# Antibody variants against a CoA-binding domain-containing protein

The antibody covered a patch of loops and neighboring helices on its target, a CoA-binding domain-containing protein. On this surface, arginines lay among acidic residues and beside a group of hydrophobic side chains. All structures and binding effects described here were computed, and none were measured.

Target sequence: MRHDSTPEVIRELLTETKVWAVVGCSPEPARDSHRVAAFLQERGFRVIPVNPTVTGQILGEDCYPDLASIPATEGVEVVDIFRRSEHAGEYVDEAIAIGAKGVWLQLGVIDGAAVARAHAAGLSAVMDRCPAIELPRIVDV

Starting Fv: VH: QVQLVQSGAEVKKPGASVKVSCKAFGYTLAYYALHWVRQAPGQGLEWVGWILPLDGKTNYAQKFQGRVTMTRDTSISTAYMELSRLRSDDTAVYYCARLDNPEGALEIWGQGTMVTVSS VL: DIQMTQSPSSVSASVGDRVTIACRASESIINELNWYQQRPGKAPQLLIYAAKYLESGVPSRFSGSGSGTDFTLTINSLQPEDFATYYCQQSYSSHYTFGGGTKLEIK

Structure prediction before any mutation:
């Protein structure tokens, strides 16, 4: 089983994309999914929050209940998944269905079979990593 | 084999301070918020606060503001909670617990540290 | 802070019984409610997260339900190892809070 979170893939997703959908994005500022979404916004990314339990806005952006509800014109490039490993695969499959460029499974989120499906569909995949940790390592070289 | 291992039991006099340690094994301490929760004998669980070890940010329950300090040393994978100006009603078992990043539950708990405050 | 009110404070039941424990939040916490089991002399253990999802290794006789302010833990067909204290806890706000606990005792 291949878990290809290579430096090249990490760099590709963090430097060649701008529109990220954050699945499991919380409205609560203390939560990692909120802090990471805010970090991405501060670095110039467009963040689209996805959370079926939230109505209204998170970080000034309309929150959608699922990935399919996001208008295709928004041009989602990366799906960032803040869901436990046993739930992550459905969002990887939704990312494939909407034609995303890549998927990013956050710290503690591990689903090798879903990553294999993403690779087979031509998506880039990063697993068990955080953009707030990885991006400074690239930029601060 | 993720686990949290806490320092041993402490007996203190009123007015003293106590510092409890919590050492992380099997994961990177810096990446997960660490919560502290206490339980007085025969009583329920009471949240004390959390530390985010990456940058050292803390958040304390109002009851403990001004008496509690949470710190960490990521180089030895260890977090600390210090409680000052101890009173007899601070007698409790003190737990550290790791946040489940995706869902926010307290997934991994230390074994607890009994702190006894008696005159 | 968000107050968590748990009822009953104790319940006496027999092996094989069905038990329901309630937890009420003072304001909406959406689905960010967790349940813990604590056996005597032991640390708490996570049982249910996000109101309804079982932690790995938790038997299917446990279930959680609810959203907003009203939540329920149900144990179907009690086993001897289920006699423990149960706590609900909200993780919605930056200040976590626990319910007062429900002690489940053998009848």
């Amino acid at each position: 089983m291949r878990h290809d979170s290579t430096p090249e893939v990490i760099r590709e997703l963090l430097t060649e994309t701008k529109v990220w959908a954050v699945v499991g994005c919380s409205p609560e500022p203390a939560r990692d999914s909120h802090r990471v979404a805010a970090f991405l916004q501060e670095r110039g990314f467009r963040v689209i929050p996805v959370n079926p339990t939230v109505t209204g806005q998170i970080l000034g952006e309309d929150c959608y209940p699922d990935l399919a509800s996001i208008p295709a014109t928004e041009g989602v490039e990366v799906v960032d998944i803040f869901r436990r490993s046993e739930h992550a695969g459905e969002y990887v499959d939704e990312a494939i269905a909407i034609g995303a460029k890549g998927v990013w499974l956050q710290l503690g989120v591990i689903d090798g079979a879903a990553v294999a499906r993403a690779h087979a569909a031509g998506l880039s995949a990063v697993m068990d990593r955080c953009p707030a940790i990885e991006l400074p390592r690239i930029v601060d070289v | 084999q993720v686990q949290l291992v806490q320092s041993g039991a402490e007996v203190k006099k009123p007015g003293a301070s106590v510092k409890v340690s919590c050492k992380a094994f099997g994961y990177t301490l810096a990446y997960y918020a660490l919560h502290w929760v206490r339980q007085a004998p025969g009583q329920g669980l009471e949240w004390v606060g959390w530390i985010l070890p990456l940058d050292g940010k803390t958040n304390y329950a109002q009851k403990f503001q001004g008496r509690v300090t949470m710190t960490r040393d990521t180089s030895i994978s260890t977090a600390y909670m210090e409680l000052s100006r101890l009173r007899s009603d601070d007698t409790a078992v003190y737990y550290c617990a790791r946040l489940d990043n995706p869902e926010g539950a307290l997934e991994i708990w230390g074994q607890g540290t009994m702190v006894t405050v008696s005159s | 802070d968000i107050q968590m009110t748990q009822s009953p404070s104790s319940v006496s039941a027999s092996v094989g019984d069905r038990v329901t424990i309630a937890c009420r939040a003072s304001e909406s916490i959406i689905n960010e409610l967790n349940w813990y089991q604590q056996r005597p002399g032991k640390a708490p253990q996570l049982l249910i997260y996000a109101a309804k999802y079982l932690e790995s290794g938790v038997p299917s006789r446990f279930s959680g339900s609810g959203s907003g302010t009203d939540f329920t833990l149900t144990i179907n067909s009690l086993q001897p190892e289920d006699f423990a204290t149960y706590y609900c806890q909200q993780s919605y706000s930056s200040h976590y809070t626990f319910g007062g606990g429900t002690k489940l005792e053998i009848k």

Antibody residues are marked HC (heavy chain) or LC (light chain) and numbered sequentially along each chain; unmarked residues belong to the target. Each design was built on and compared with the reference, the best design up to that point, beginning with the starting Fv.

## The first loops of each chain and their neighbors

The first design was HC Y31L/LC E55Q. HC Y31 had rested against L107 and I133 and hydrogen-bonded to R137, while LC E55 had formed a salt bridge with R84. The pair was predicted to impair binding severely. No reliable model of the complex emerged, so the new contacts were unknown. Leucine lacks the tyrosine hydroxyl and glutamine lacks the charge, and either loss could have mattered.

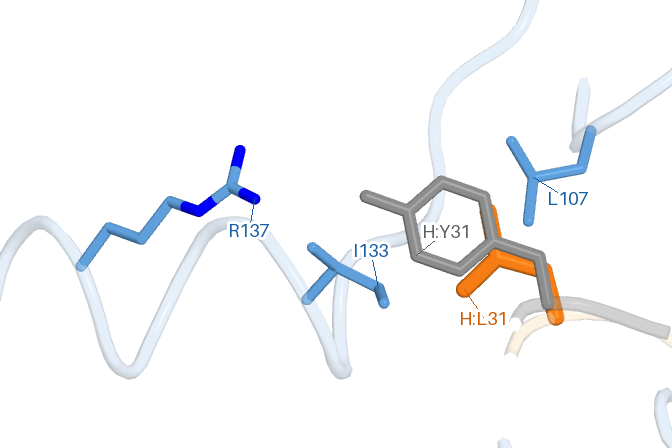
HC Y31L is shown near L107, I133 and R137, with the old side chain in gray, the new one in orange and target residues in blue. Throughout, dashed lines are the polar contacts of just the one model drawn; a bond that most other predictions lack is treated as absent in the text.

LC I30G/S93G removed side chains from the fringe of the interface, where LC I30 had grazed T53 and V54 and LC S93 had just reached E28. This design was expected to reduce affinity sharply, and it could not be placed on the target with confidence. Such faint contacts did not explain the loss, although glycines in two loops at once may have added too much flexibility.

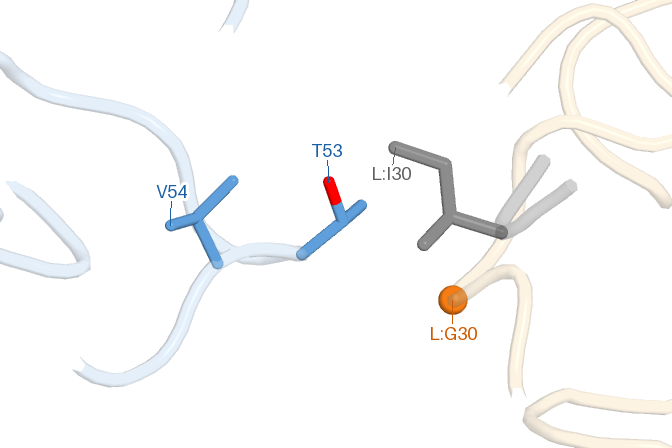
LC I30G is shown beside target T53 and V54.

## CDR-H3 and the surface around D32

In HC L99R/P102A, both mutations fell in CDR-H3. HC L99 had made no lasting contact, whereas HC P102 had lain against R83, R84 and V109, with a backbone hydrogen bond to R31. The combination was predicted to boost binding greatly, and it became the reference.

HC R99 formed a salt bridge with D32 and a hydrogen bond to the A30 backbone, and HC A102 settled against F82 and R83. Elsewhere, HC D55 paired with R35 and HC N101 gained packing and a backbone hydrogen bond at L107, while HC E103 lost its bond to the R84 backbone. The arginine probably supplied a charge partner for D32, and alanine may have let the loop reseat, but their shares could not be separated.

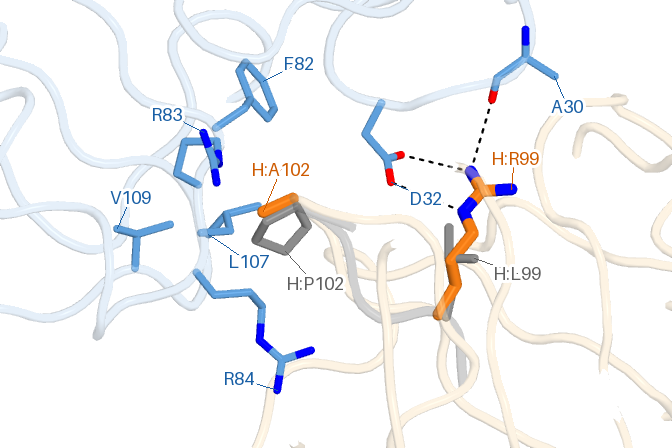
HC L99R/P102A is shown with target A30, D32, F82, R83 and R84.

HC R99M/LC Y53M replaced the arginine that held A30 and D32, along with a CDR-L2 tyrosine that leaned on H87. It was predicted to be strongly deleterious. LC M53 still met H87, but HC M99 found no stable partner. HC N101 also let go of L107, and HC Y32 lost a hydrogen bond to the G108 backbone. Methionine is long but uncharged, so the missing link to D32 seemed the likelier cause.

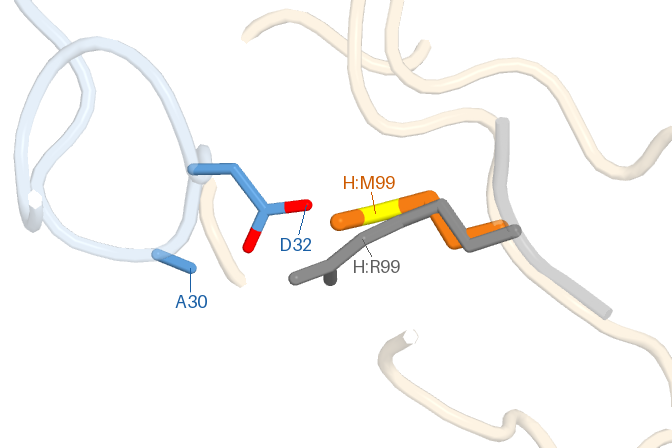
HC R99M is shown next to target A30 and D32.

Next came HC K57E/N101V. HC K57, in CDR-H2, had lacked a steady contact, and HC N101 had touched D32 and L107 and bonded to the L107 backbone. The effect on binding was predicted to be neutral, so the reference stayed. HC E57 formed a salt bridge with R35 as HC D55 lost its own. HC V101 gave up the hydrogen bond but added F82 to its neighbors, and HC A102 reached R84. These gains and losses may have roughly cancelled.

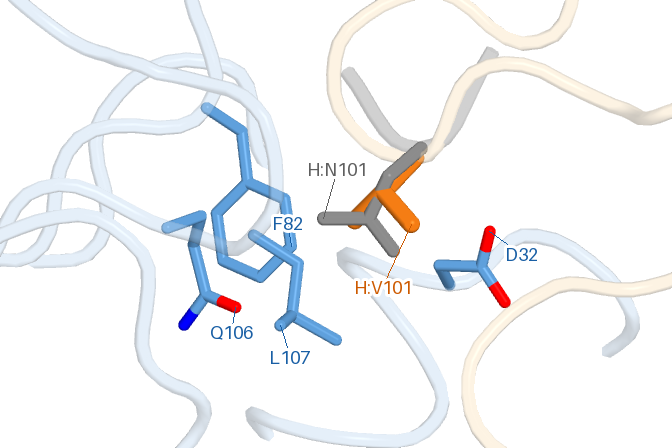
HC N101V is shown among target D32, F82, Q106 and L107.

HC A102Y/LC S91Q enlarged two small residues. The alanine had sat against F82 and R83, and the CDR-L3 serine had made a backbone hydrogen bond to R31. Together the mutations were predicted to diminish binding greatly. HC Y102 spread across F82, R83, Q106 and V109 and made hydrogen bonds with R31 and L107, but LC Q91 only skimmed R31. HC Y31 lost its bond to R137, HC Y32 its bond to G108, and HC L52 its contact with R35. The bulky ring may have won local contacts by displacing the neighboring loops.

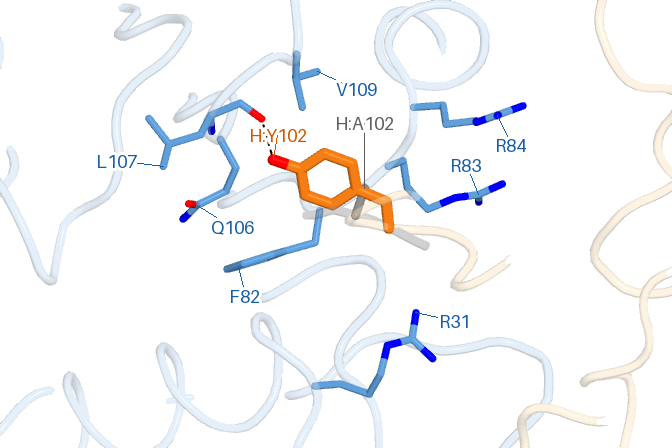
HC A102Y is shown with surrounding target residues, including R31, F82, R83, L107 and V109.

## The light-chain edge near T53 and E28

LC I30G/E32Y altered CDR-L1, where LC I30 now rested on T53 and LC E32 formed a salt bridge with R31. The design was expected to reduce affinity. LC G30 lost touch with the target, while LC Y32 lay along R31 and hydrogen-bonded to N51. An aromatic ring was plausibly a poorer partner for this arginine than a carboxylate.

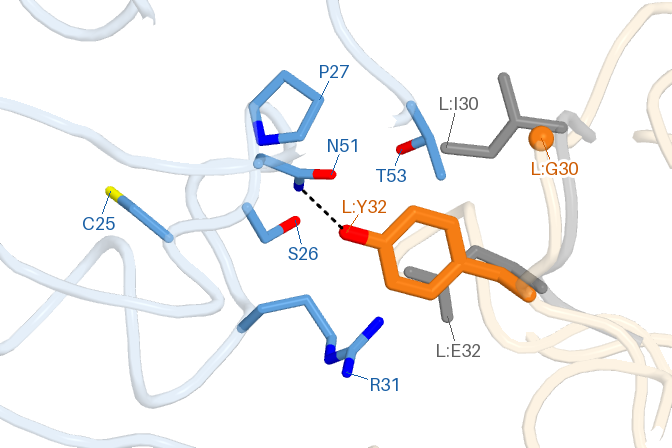
LC I30G/E32Y is shown near target residues including R31, N51 and T53.

HC N101V/LC I30G recombined earlier mutations, replacing the asparagine beside D32 and L107 and the isoleucine on T53. Binding was predicted to remain about the same, and neither mutation was kept. HC V101 again contacted D32, F82 and L107, HC A102 reached R84, and LC G30 had no regular partner. Unless the valine compensated for its loss, the T53 contact mattered little here, which pointed to LC E32Y as the costlier mutation in the previous design.

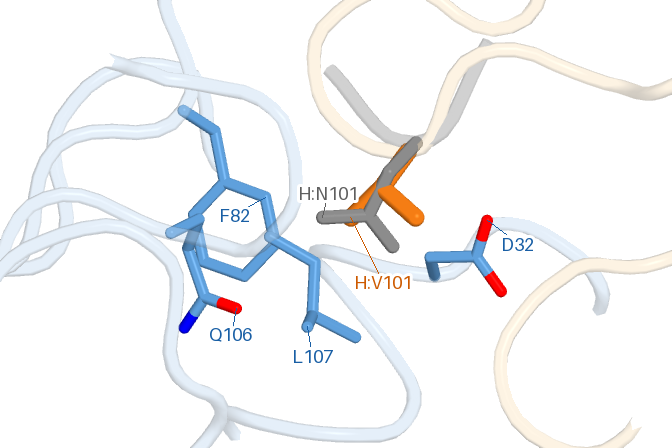
Target D32, F82, Q106 and L107 are drawn around HC N101V.

LC Y92V/S93G shortened adjacent CDR-L3 residues that had only brushed E28. This pair was predicted to improve binding and was carried into the reference. Both new residues remained in marginal contact with E28, so the contacts offered no explanation. A change in the loop's preferred shape was one possibility.

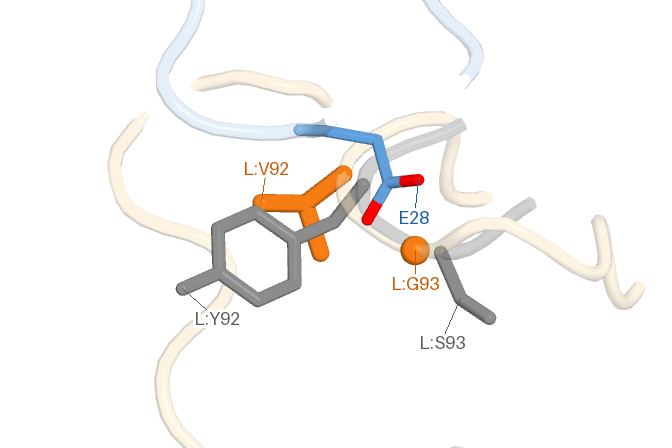
LC Y92V/S93G is shown beside target E28.

HC L54W/LC G93H put larger side chains at the rim, where the CDR-H2 leucine had scarcely reached I133 and the glycine had grazed E28. The design was predicted to be neutral for binding, leaving the reference in place. HC W54 made fuller contact with I133, and LC H93 stayed at the edge of E28. Extra packing on this rim apparently offered little.

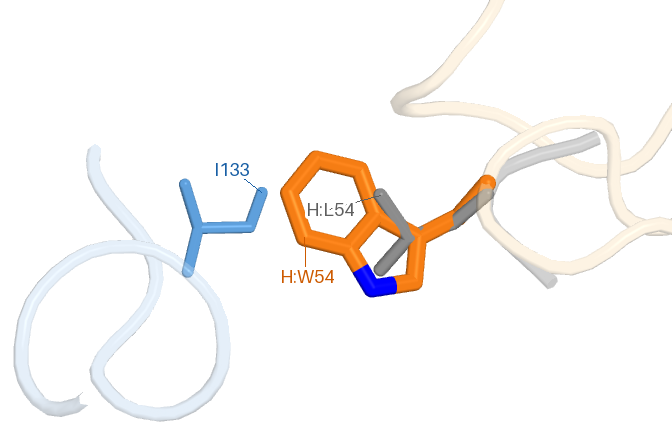
HC L54W is shown next to target I133.

## Around the arginines R31, R35 and R84

HC R99Q/LC Y96F changed the arginine bound to A30 and D32 and a CDR-L3 tyrosine in light contact with R31. It was predicted to impair binding heavily. HC Q99 merely brushed R31, and LC F96 made no sustained contact. HC Y32 and HC N101 no longer packed against L107, and LC S91 lost its backbone bond to R31. Like methionine, polar glutamine failed to engage D32, suggesting that the positive charge mattered, although neither replacement was tested alone.

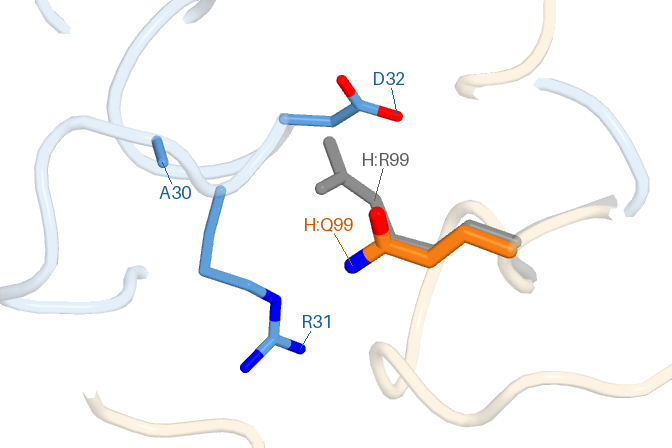
HC R99Q is shown with target A30, R31 and D32.

In HC Y32N/LC E55Y, the original CDR-H1 tyrosine had covered L107 and bonded to the G108 backbone, and the CDR-L2 glutamate had paired with R84. The mutations were predicted to be deleterious. HC N32 fell out of contact, and LC Y55 lay against R84 without a salt bridge. The bond from HC Y31 to R137 and the packing of HC N101 against L107 also disappeared, while HC R99 came close to the like-charged R31. Weaker anchoring near L107, lost charge pairing at R84, or both could have been responsible.

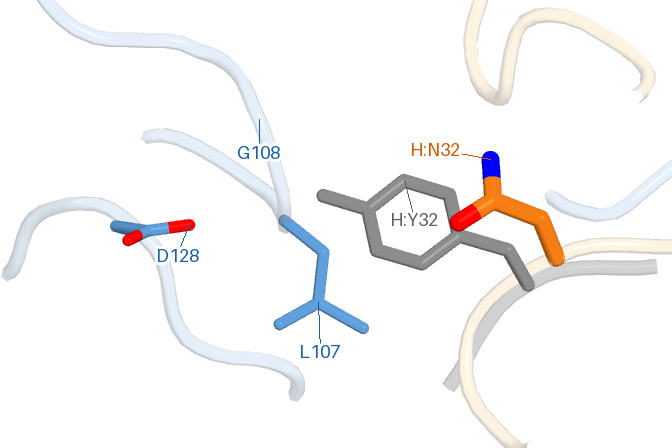
HC Y32N is shown near target L107, G108 and D128.

HC A102L/LC Y49L replaced the alanine beside F82 and R83 and a framework tyrosine that had flanked R84 and hydrogen-bonded to E86 and H87. This was expected to reduce affinity by a wide margin. HC L102 touched F82, R84 and V109 and made a backbone bond to R31, while LC L49 kept only the R84 contact. HC Y32 came away from L107 and G108, and HC D100 stopped packing against R84. As with tyrosine, bulk at HC 102 may have disturbed CDR-H1, though the lost light-chain hydrogen bonds were also a plausible cause.

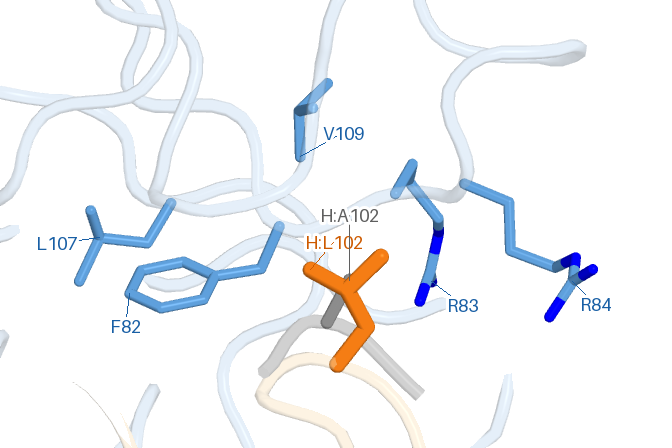
HC A102L is shown among target F82, R83, R84, L107 and V109.

HC K57E/A105V changed a lysine that by now grazed R35 and a CDR-H3 alanine with no consistent target contact. The design was predicted to enhance binding and became the reference. HC E57 formed a salt bridge with R35, and this time HC D55 held one as well. HC V105 lightly touched R84 and HC A102 gained packing there, whereas HC D100 lost its packing against R84 and HC N101 released L107. Reversing the charge beside R35 probably suited the site, but the earlier design with HC K57E had been neutral, so the partner mutation or the changed background likely mattered too.

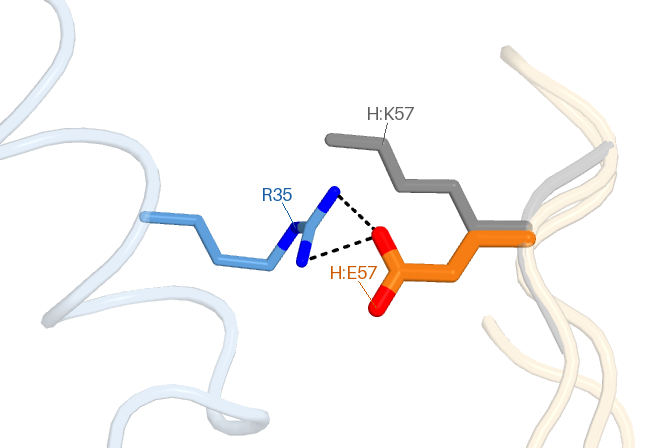
HC K57E is shown beside target R35.

## The interface as a whole

The best design overall carried HC K57E/L99R/P102A/A105V and LC Y92V/S93G. Together these mutations were predicted to improve binding greatly over the starting Fv, and the interface was modelled with confidence.

Final Fv: VH: QVQLVQSGAEVKKPGASVKVSCKAFGYTLAYYALHWVRQAPGQGLEWVGWILPLDGETNYAQKFQGRVTMTRDTSISTAYMELSRLRSDDTAVYYCARRDNAEGVLEIWGQGTMVTVSS VL: DIQMTQSPSSVSASVGDRVTIACRASESIINELNWYQQRPGKAPQLLIYAAKYLESGVPSRFSGSGSGTDFTLTINSLQPEDFATYYCQQSVGSHYTFGGGTKLEIK

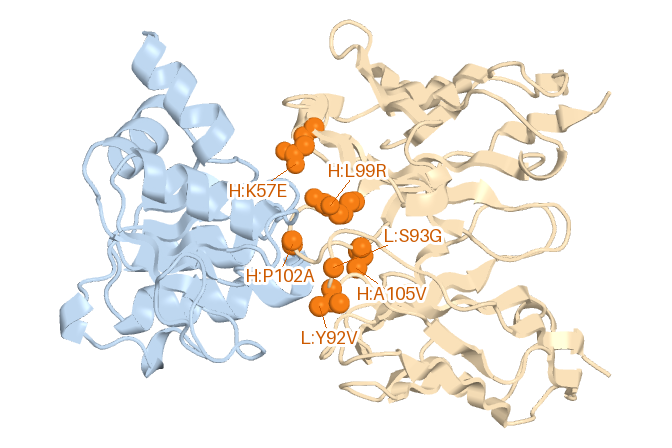
The whole final complex is shown with the target in pale blue, the antibody in pale orange and side chains that differ from the start as orange spheres.

The predictions favored acidic side chains facing the target's arginines: LC E32 at R31, HC D55 and HC E57 at R35, HC E103 at R83, and HC D100, HC E107 and LC E55 around R84. Within CDR-H3, they favored arginine at HC 99 to meet D32 and a small residue at HC 102 against F82 and R83. Tyrosines were preferred where packing and hydrogen bonding went together, with HC Y31 at L107, I133 and R137, HC Y32 at L107 and G108, and LC Y49 at R84, E86 and H87. HC 54, HC 101 and LC 93 appeared more tolerant of change.

Because mutations always came in pairs, these preferences for single positions remained inferences. With that limit, the predictions argued against removing the charge at HC 99, enlarging HC 102, replacing those anchoring tyrosines, or trading the salt bridges to R31 and R84 for neutral contacts.